Changing a minibinder against DNA polymerase III subunit epsilon, one residue at a time

The target was DNA polymerase III subunit epsilon from Youngiibacter.

Target sequence: METRIIKEYTVIDVETPNAKNDSICSIALLRVKEGKVVSKEYHLVDPEDYFDQFNVRLHGISKTMVKGSPSFSELWRRIGHHFNDGIIVAHNATFDLNVLAKSLRRSNLDVPDFRYVCTYRLSKAVNMGLRRHGLSYVCEYYGIGLEDHHNALCDAVACQEVFARINRSRPVTYADISVSSFSRG

Starting binder: NEDVEAILDDFDFSLPEARKLIRDVERELKKLKKKPPTKENREVYKYLKEMLKGLKIYVYEIENQ

Structure prediction before any mutation:
Amino acid sequence: METRIIKEYTVIDVETPNAKNDSICSIALLRVKEGKVVSKEYHLVDPEDYFDQFNVRLHGISKTMVKGSPSFSELWRRIGHHFNDGIIVAHNATFDLNVLAKSLRRSNLDVPDFRYVCTYRLSKAVNMGLRRHGLSYVCEYYGIGLEDHHNALCDAVACQEVFARINRSRPVTYADISVSSFSRG
Amino acid sequence: NEDVEAILDDFDFSLPEARKLIRDVERELKKLKKKPPTKENREVYKYLKEMLKGLKIYVYEIENQ
């Protein structure tokens, strides 16, 4: 079992425009080194696709808001390096990464073997008395403030704080890393 | 579906808002029934059916706590 503690990673969060889950309308990326956020990125994305009212009601991003934003393929040129060799952290990471994998395939781009850790799954493993493990509930459990929930940047910041709290009490190591390109999903 | 389960577990909507979300999903399912049963459409249908089931459980639990 690998015992090295993870000290460098990128926290992400995405929002989607529709239930196909093969495109994104926003993404946040927080690069973390030695427990400190060293950069924050937030991007609106033109998914080049329709917006379902369910999704707009959930996160507040509409088709008019993304006009003039880069397409996914344009944005990936700038941000893809975070995913190629780095470790990704997200709350419910399999959702975000599967959406990214589908978005990459839709754009005829190579899908990396994502290396990731999911804070939703970590919380279920370590906070066994907690009934719900959604980001807002885990934040409340740890006393972490969560402003503007369902905004990708705010949620990514909260996710980093959740990761840090779990890591303090139960160190997150390379043994906790999952690897997948989500080729079937 | 773990992804749907995790999404629903993060819900903090009021009853009126949750009911609006249910109506949104029901509307999309109705539209999907009229589309060809492609692999993509079947996957979307399955996803929305699971979301709808979870939303209804969410509402039921609030109403009966």
């Amino acid at each position: 079992m690998e015992t090295r503690i993870i000290k460098e990673y990128t926290v992400i969060d995405v929002e989607t425009p529709n239930a196909k889950n093969d495109s994104i309308c926003s993404i946040a990326l927080l690069r973390v080194k030695e427990g400190k956020v060293v950069s924050k990125e937030y991007h609106l994305v033109d998914p080049e696709d329709y917006f379902d009212q369910f999704n707009v009601r959930l996160h507040g991003i509409s088709k008019t808001m993304v006009k003039g934003s880069p397409s996914f393929s344009e944005l990936w040129r700038r941000i893809g390096h975070h995913f190629n060799d780095g470790i990704i952290v997200a709350h419910n990471a399999t959702f975000d990464l599967n959406v990214l994998a589908k978005s990459l395939r839709r754009s005829n781009l190579d899908v990396p073997d994502f290396r990731y850790v999911c804070t939703y799954r970590l919380s279920k493993a370590v906070n066994m008395g907690l009934r719900r493990h959604g980001l807002s509930y885990v934040c409340e459990y740890y006393g972490i403030g969560l402003e503007d929930h369902h905004n990708a940047l705010c949620d990514a910041v909260a996710c980093q704080e959740v990761f840090a709290r779990i890591n303090r009490s139960r160190p997150v190591t390379y043994a906790d890393i999952s690897v997948s390109s989500f080729s079937r999903g | 579906n773990e992804d749907v389960e995790a999404i629903l577990d993060d819900f903090d909507f009021s009853l009126p808002e949750a009911r609006k979300l249910i109506r949104d999903v029901e509307r999309e399912l109705k539209k999907l029934k009229k589309k060809p049963p492609t692999k993509e459409n079947r996957e979307v249908y399955k996803y929305l059916k699971e979301m709808l089931k979870g939303l209804k459980i969410y509402v039921y639990e609030i109403e009966n706590q």

All structures here came from a model, and the effects on binding were predicted from them, not measured.

Step 1 was K39R, in the binder's third helix, and it left an equally good binder in the prediction. The lysine had no stable contact with the target, and the arginine only grazed target R184. Elsewhere, binder F13 picked up a contact with target H150, to no evident benefit. The starting design remained the incumbent, the best design so far and the base for the next change.

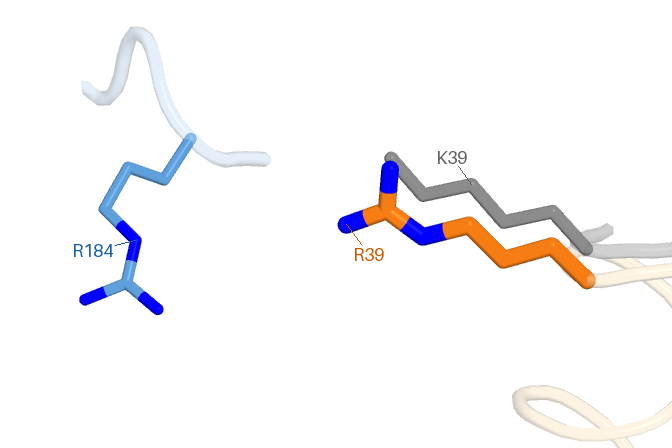
K39R beside target R184, with the old side chain in gray, the new one in orange and the target in blue. Here and below, any dashes link polar atoms that lie close in one sampled model; the description keeps to bonds found in a majority of the models.

Step 2 was L21F, in the second helix, and this variant was predicted to bind more strongly. The leucine had rested against target F54 and R57. The phenylalanine kept both and also reached L58 on the same target helix, while binder F13 again gained target H150. The larger, flat ring probably covered this mostly hydrophobic patch more fully. The L21F design became the incumbent.

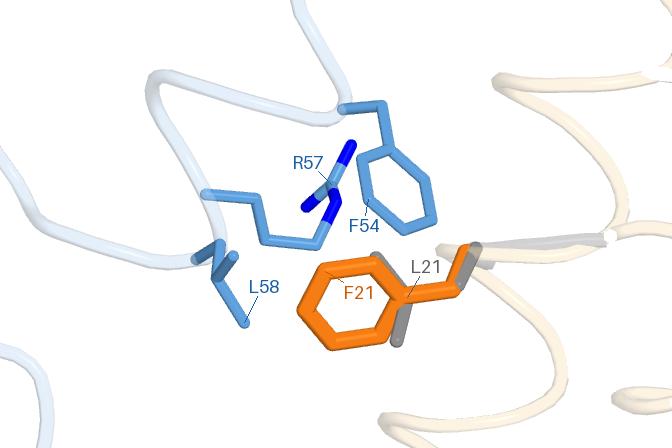
L21F with target F54, R57 and L58.

Step 3 tried K39R on the new incumbent and, per the model, probably left recognition of the target intact. Neither lysine nor arginine held a lasting contact, so exchanging one positive side chain for another had little to act on. The change was not kept.

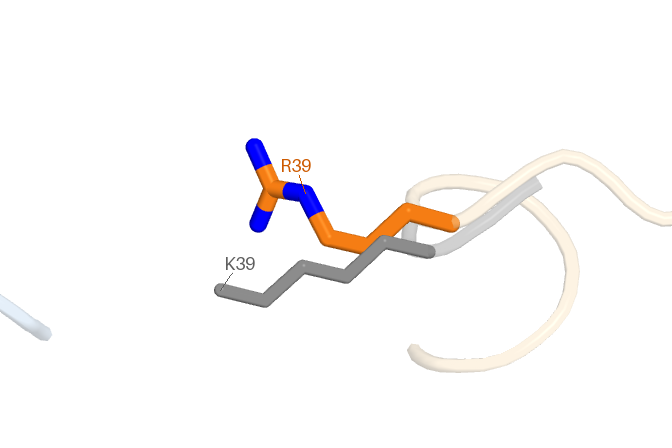
K39R, with no target residue near enough to draw.

Step 4 was Y47D, in the third helix, and the modelled variant seemed to bind far less strongly than the incumbent. The tyrosine had lain against target A19, whereas the aspartate formed a salt bridge with target K102 and the binder shifted. Binder D3 gained a salt bridge to target R121 but left F95, and binder L8 and D9 lost their backbone hydrogen bonds to target R132. The new charge pairs apparently could not make up for a broad aromatic surface against the target loop. Y47 stayed.

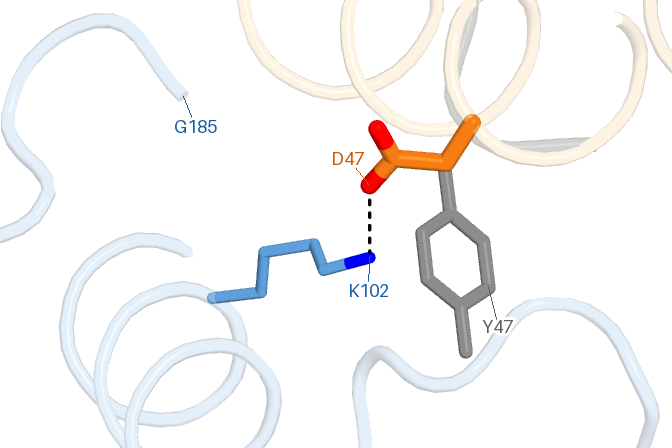
Y47D with target K102 and G185, the old binder laid onto the new pose.

Step 5, E5D in the first helix, left the binder about as good as before in the prediction. The glutamate had only brushed target Y120. In a shifted pose, the shorter aspartate hydrogen-bonded to target Y120 and the H133 backbone and sat against Y120 and R132. However, binder E2 lost its salt bridge to target R121, and binder D3 let go of target T94 and F95. Gains and losses plausibly cancelled, and the incumbent stood.

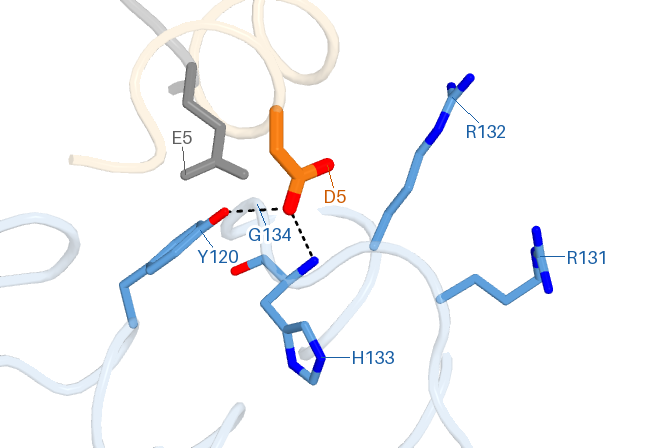
E5D with target Y120, R132, H133 and their neighbours, the old binder laid onto the new pose.

Step 6 was F21T, and the variant was expected to bind less strongly. The threonine still touched target F54 and made a hydrogen bond to R57, but it no longer reached L58. Binder D9 also lost its hold on target Y120. A small polar side chain probably covered too little of the patch for a hydrogen bond to compensate, and F21 was retained.

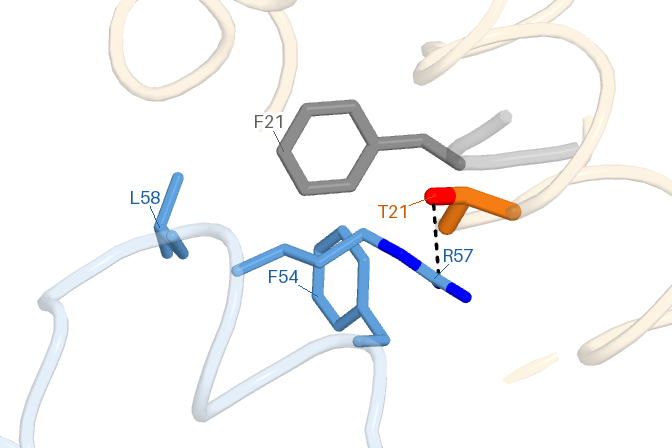
F21T with target F54, R57 and L58.

Step 7 was L48A, in the third helix, which according to the model probably impaired recognition severely. The leucine had been in contact with target A19, and with alanine there the binder could not be placed reliably on the target. That left no new contacts to compare. The missing hydrophobic bulk may have mattered at the interface, within the binder's own fold, or both. The change was dropped.

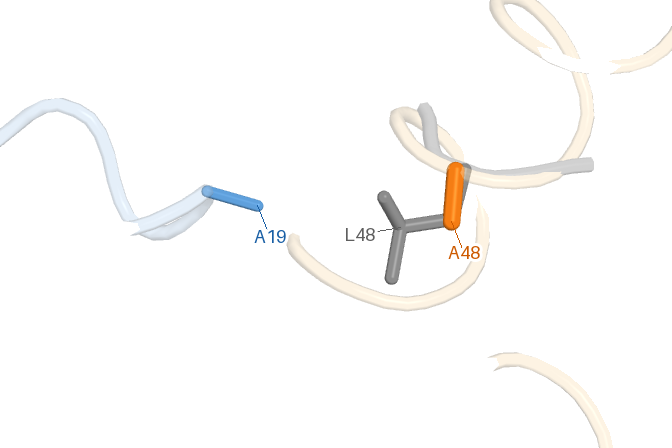
L48A with target A19.

Step 8 was F21W, and in the prediction this variant appeared to bind far more weakly than the incumbent. Tryptophan kept target F54 and R57 but, despite its size, missed L58. Nearby, binder K20 came away from target R57 and binder D24 from target Q53. The double ring was probably too bulky to let the two helices sit together as before. Phenylalanine, having also outdone leucine and threonine, looked like the best fit in size and shape, and it stayed.

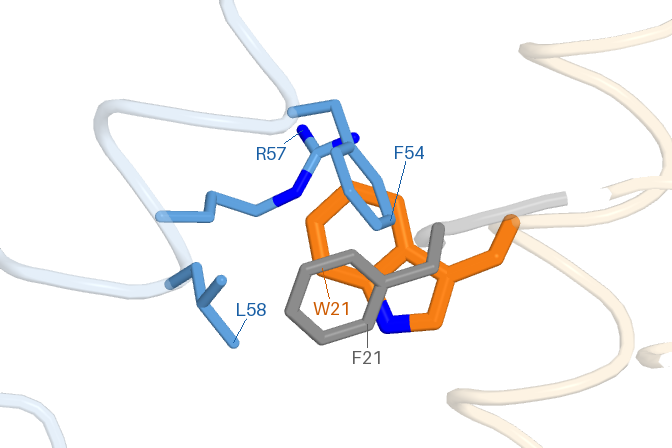
F21W with target F54, R57 and L58.

Step 9, L48P, left a far weaker binder by the model's estimate. Where the leucine had met target A19, there was again no trustworthy arrangement of the complex. Proline lacks the backbone NH that a helix needs for hydrogen bonding, so it may have distorted the third helix as well as removing the leucine's packing. L48 was kept.

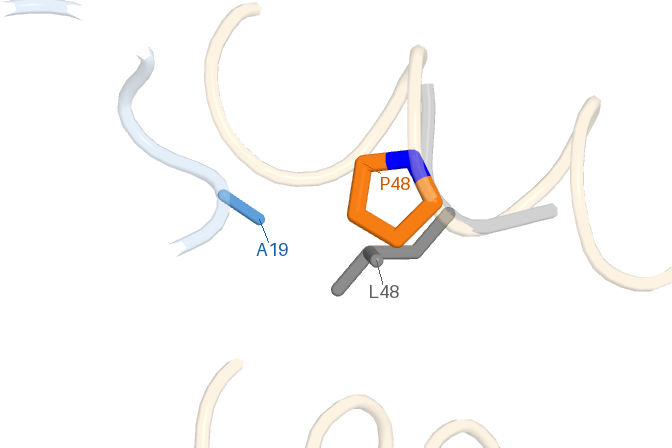
L48P with target A19, the variant laid onto the earlier design's pose.

Step 10 was M51R, in the third helix, and the variant was computed to bind more strongly. The arginine leaned on target F54 as the methionine had, which its long aliphatic stem and flat charged tip both allow. The larger difference was a shift in pose. Binder D9 now lay against target G134 and hydrogen-bonded to the backbone of L135 and S136, while binder D3 and I7 left target F95 and binder L8 lost its backbone bond to target R132. Backbone NH groups are good partners for a carboxylate, so the gain may have come from this reseating. The incumbent now carried L21F and M51R.

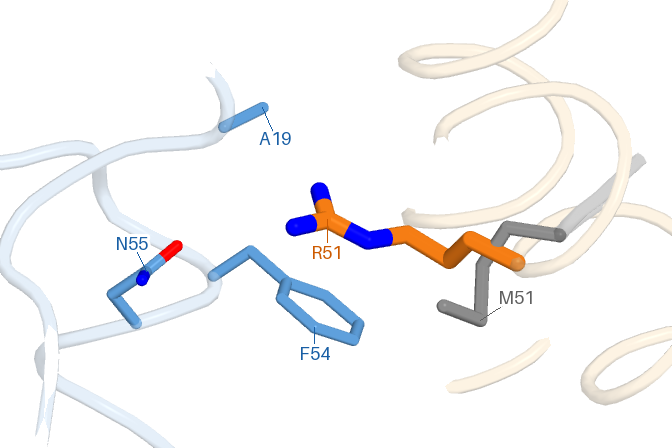
M51R with target A19, F54 and N55.

Step 11 returned to K39R, which per the model probably left recognition unchanged. In the new pose the lysine did reach the target, touching R184 and hydrogen-bonding to its backbone. The arginine made the same kinds of contact with target G185 instead. It looked like an even trade and was not carried forward.

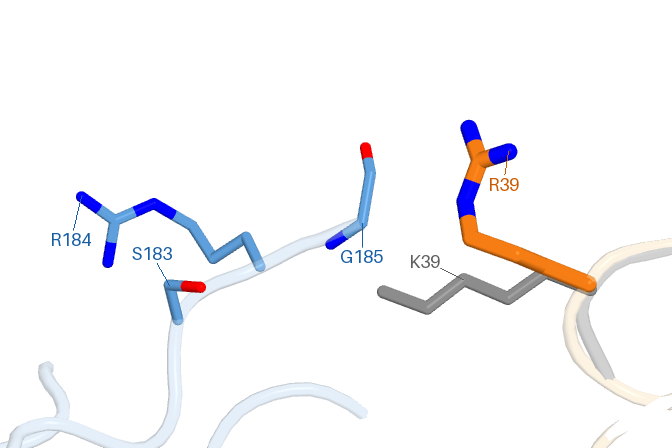
K39R with target S183, R184 and G185.

Step 12 was L48F, and the modelled variant seemed to bind much less strongly than the incumbent. The leucine had still been resting on target A19, and with phenylalanine no dependable binding pose emerged. Since a smaller residue, a helix breaker and a larger hydrophobe had all fared badly, the position probably depended on leucine's particular shape. The incumbent was unchanged.

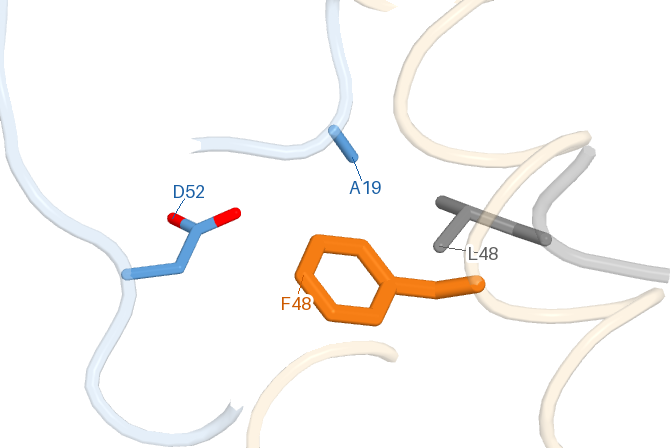
L48F with target A19 and D52.

Step 13, E61H near the end of the third helix, made the binder far weaker in the prediction. The glutamate had formed a salt bridge with target R132, while the shorter, mostly neutral histidine found no steady partner. Binder D9 and D10 also lost hydrogen bonds to target S136 and H150, respectively. Binder R51 gained polar contacts with target D52 and N55, but these apparently did not replace the lost anchor. E61 stayed.

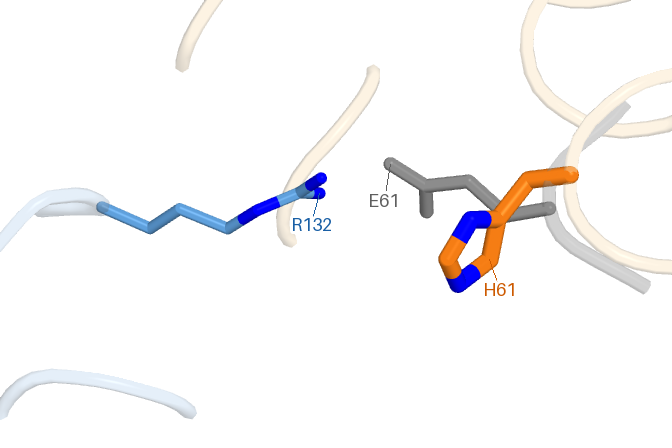
E61H with target R132.

Step 14 was E17A, in the second helix, and this variant was predicted to bind far less strongly. The glutamate had paired with target R57, and with alanine the model could not settle on a complex. Losing that salt bridge was the likeliest cause, particularly as it involved the same target helix that binder F21 rested on. The change was discarded.

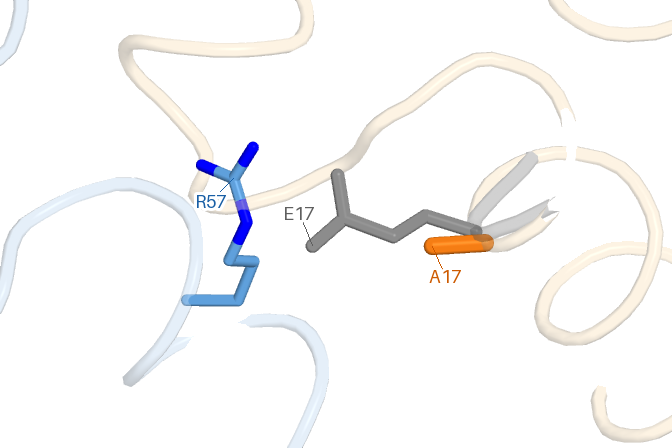
E17A with target R57, the variant laid onto the earlier design's pose.

Step 15 was L8F, in the first helix, and by the model's account it probably left recognition about the same. The leucine had only skimmed target R132, whereas the phenylalanine lay against target F54. Binder D10 gained contacts with target S136 and H149, but both it and binder F13 lost target L58. The new aromatic contact seemed to rearrange the interface without improving it, and L8 was retained.

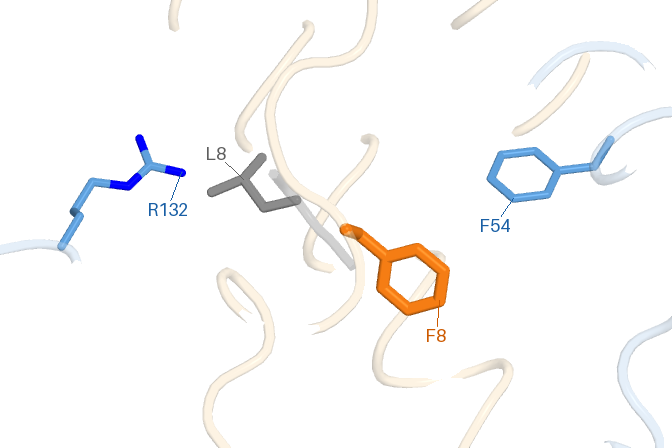
L8F with target F54 and R132.

Step 16 was I7M, also in the first helix, and the variant appeared in the prediction to bind more strongly than the incumbent. Neither isoleucine nor methionine made a stable contact with the target. Binder D3 gained a hydrogen bond to target N92, which could reflect a small adjustment of the helix, but the contacts did not really explain the gain. The change was kept.

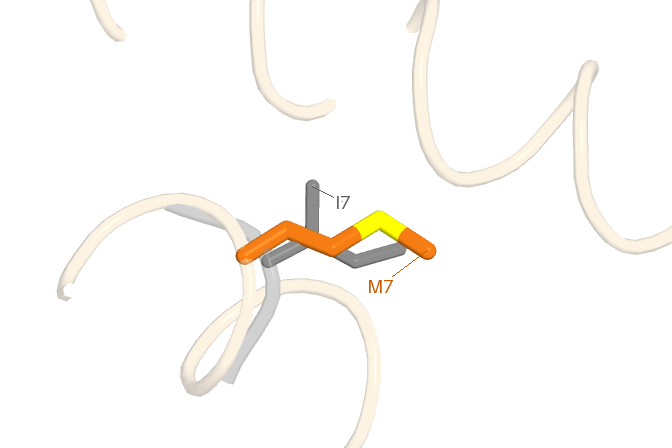
I7M, with no target residue near enough to draw.

The best design overall carried I7M, L21F and M51R. It was predicted to bind far better than the starting design, and its interface was modelled with confidence.

Final binder: NEDVEAMLDDFDFSLPEARKFIRDVERELKKLKKKPPTKENREVYKYLKERLKGLKIYVYEIENQ

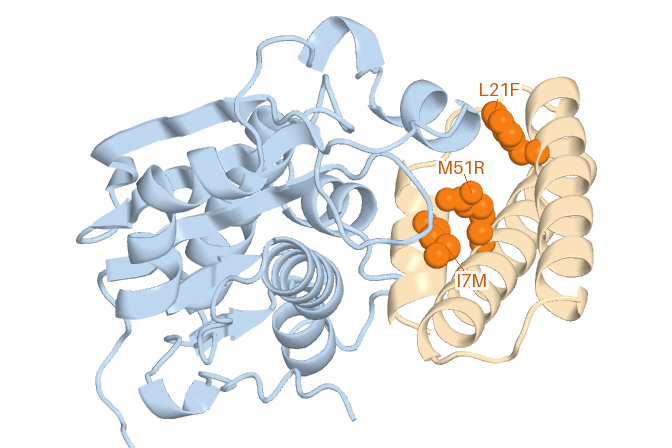
The whole final complex, with the target in pale blue, the binder in pale orange and the side chains changed by I7M, L21F and M51R as orange spheres.

The predictions favored hydrophobic cover for the target helix bearing F54, R57 and L58. Binder F11, F13, F21, R51 and L55 all gathered on target F54. Binder position 21 did best with phenylalanine, while position 51 preferred arginine to methionine and position 7 methionine to isoleucine, both perhaps indirectly. Against the target's A19 loop, the model favored tyrosine at binder position 47 and leucine at 48. It also favored acidic side chains facing the target's arginines, with binder E17 on target R57 and binder E61 on target R132. Binder D9 made a cluster of hydrogen bonds around target L135 and S136, though it was never changed itself.

The changes to avoid, going by the predictions, were threonine or tryptophan at binder position 21, aspartate at 47, alanine, proline or phenylalanine at 48, and removal of the negative charge at 17 or 61. K39R, E5D and L8F offered no predicted advantage, even where they brought new contacts.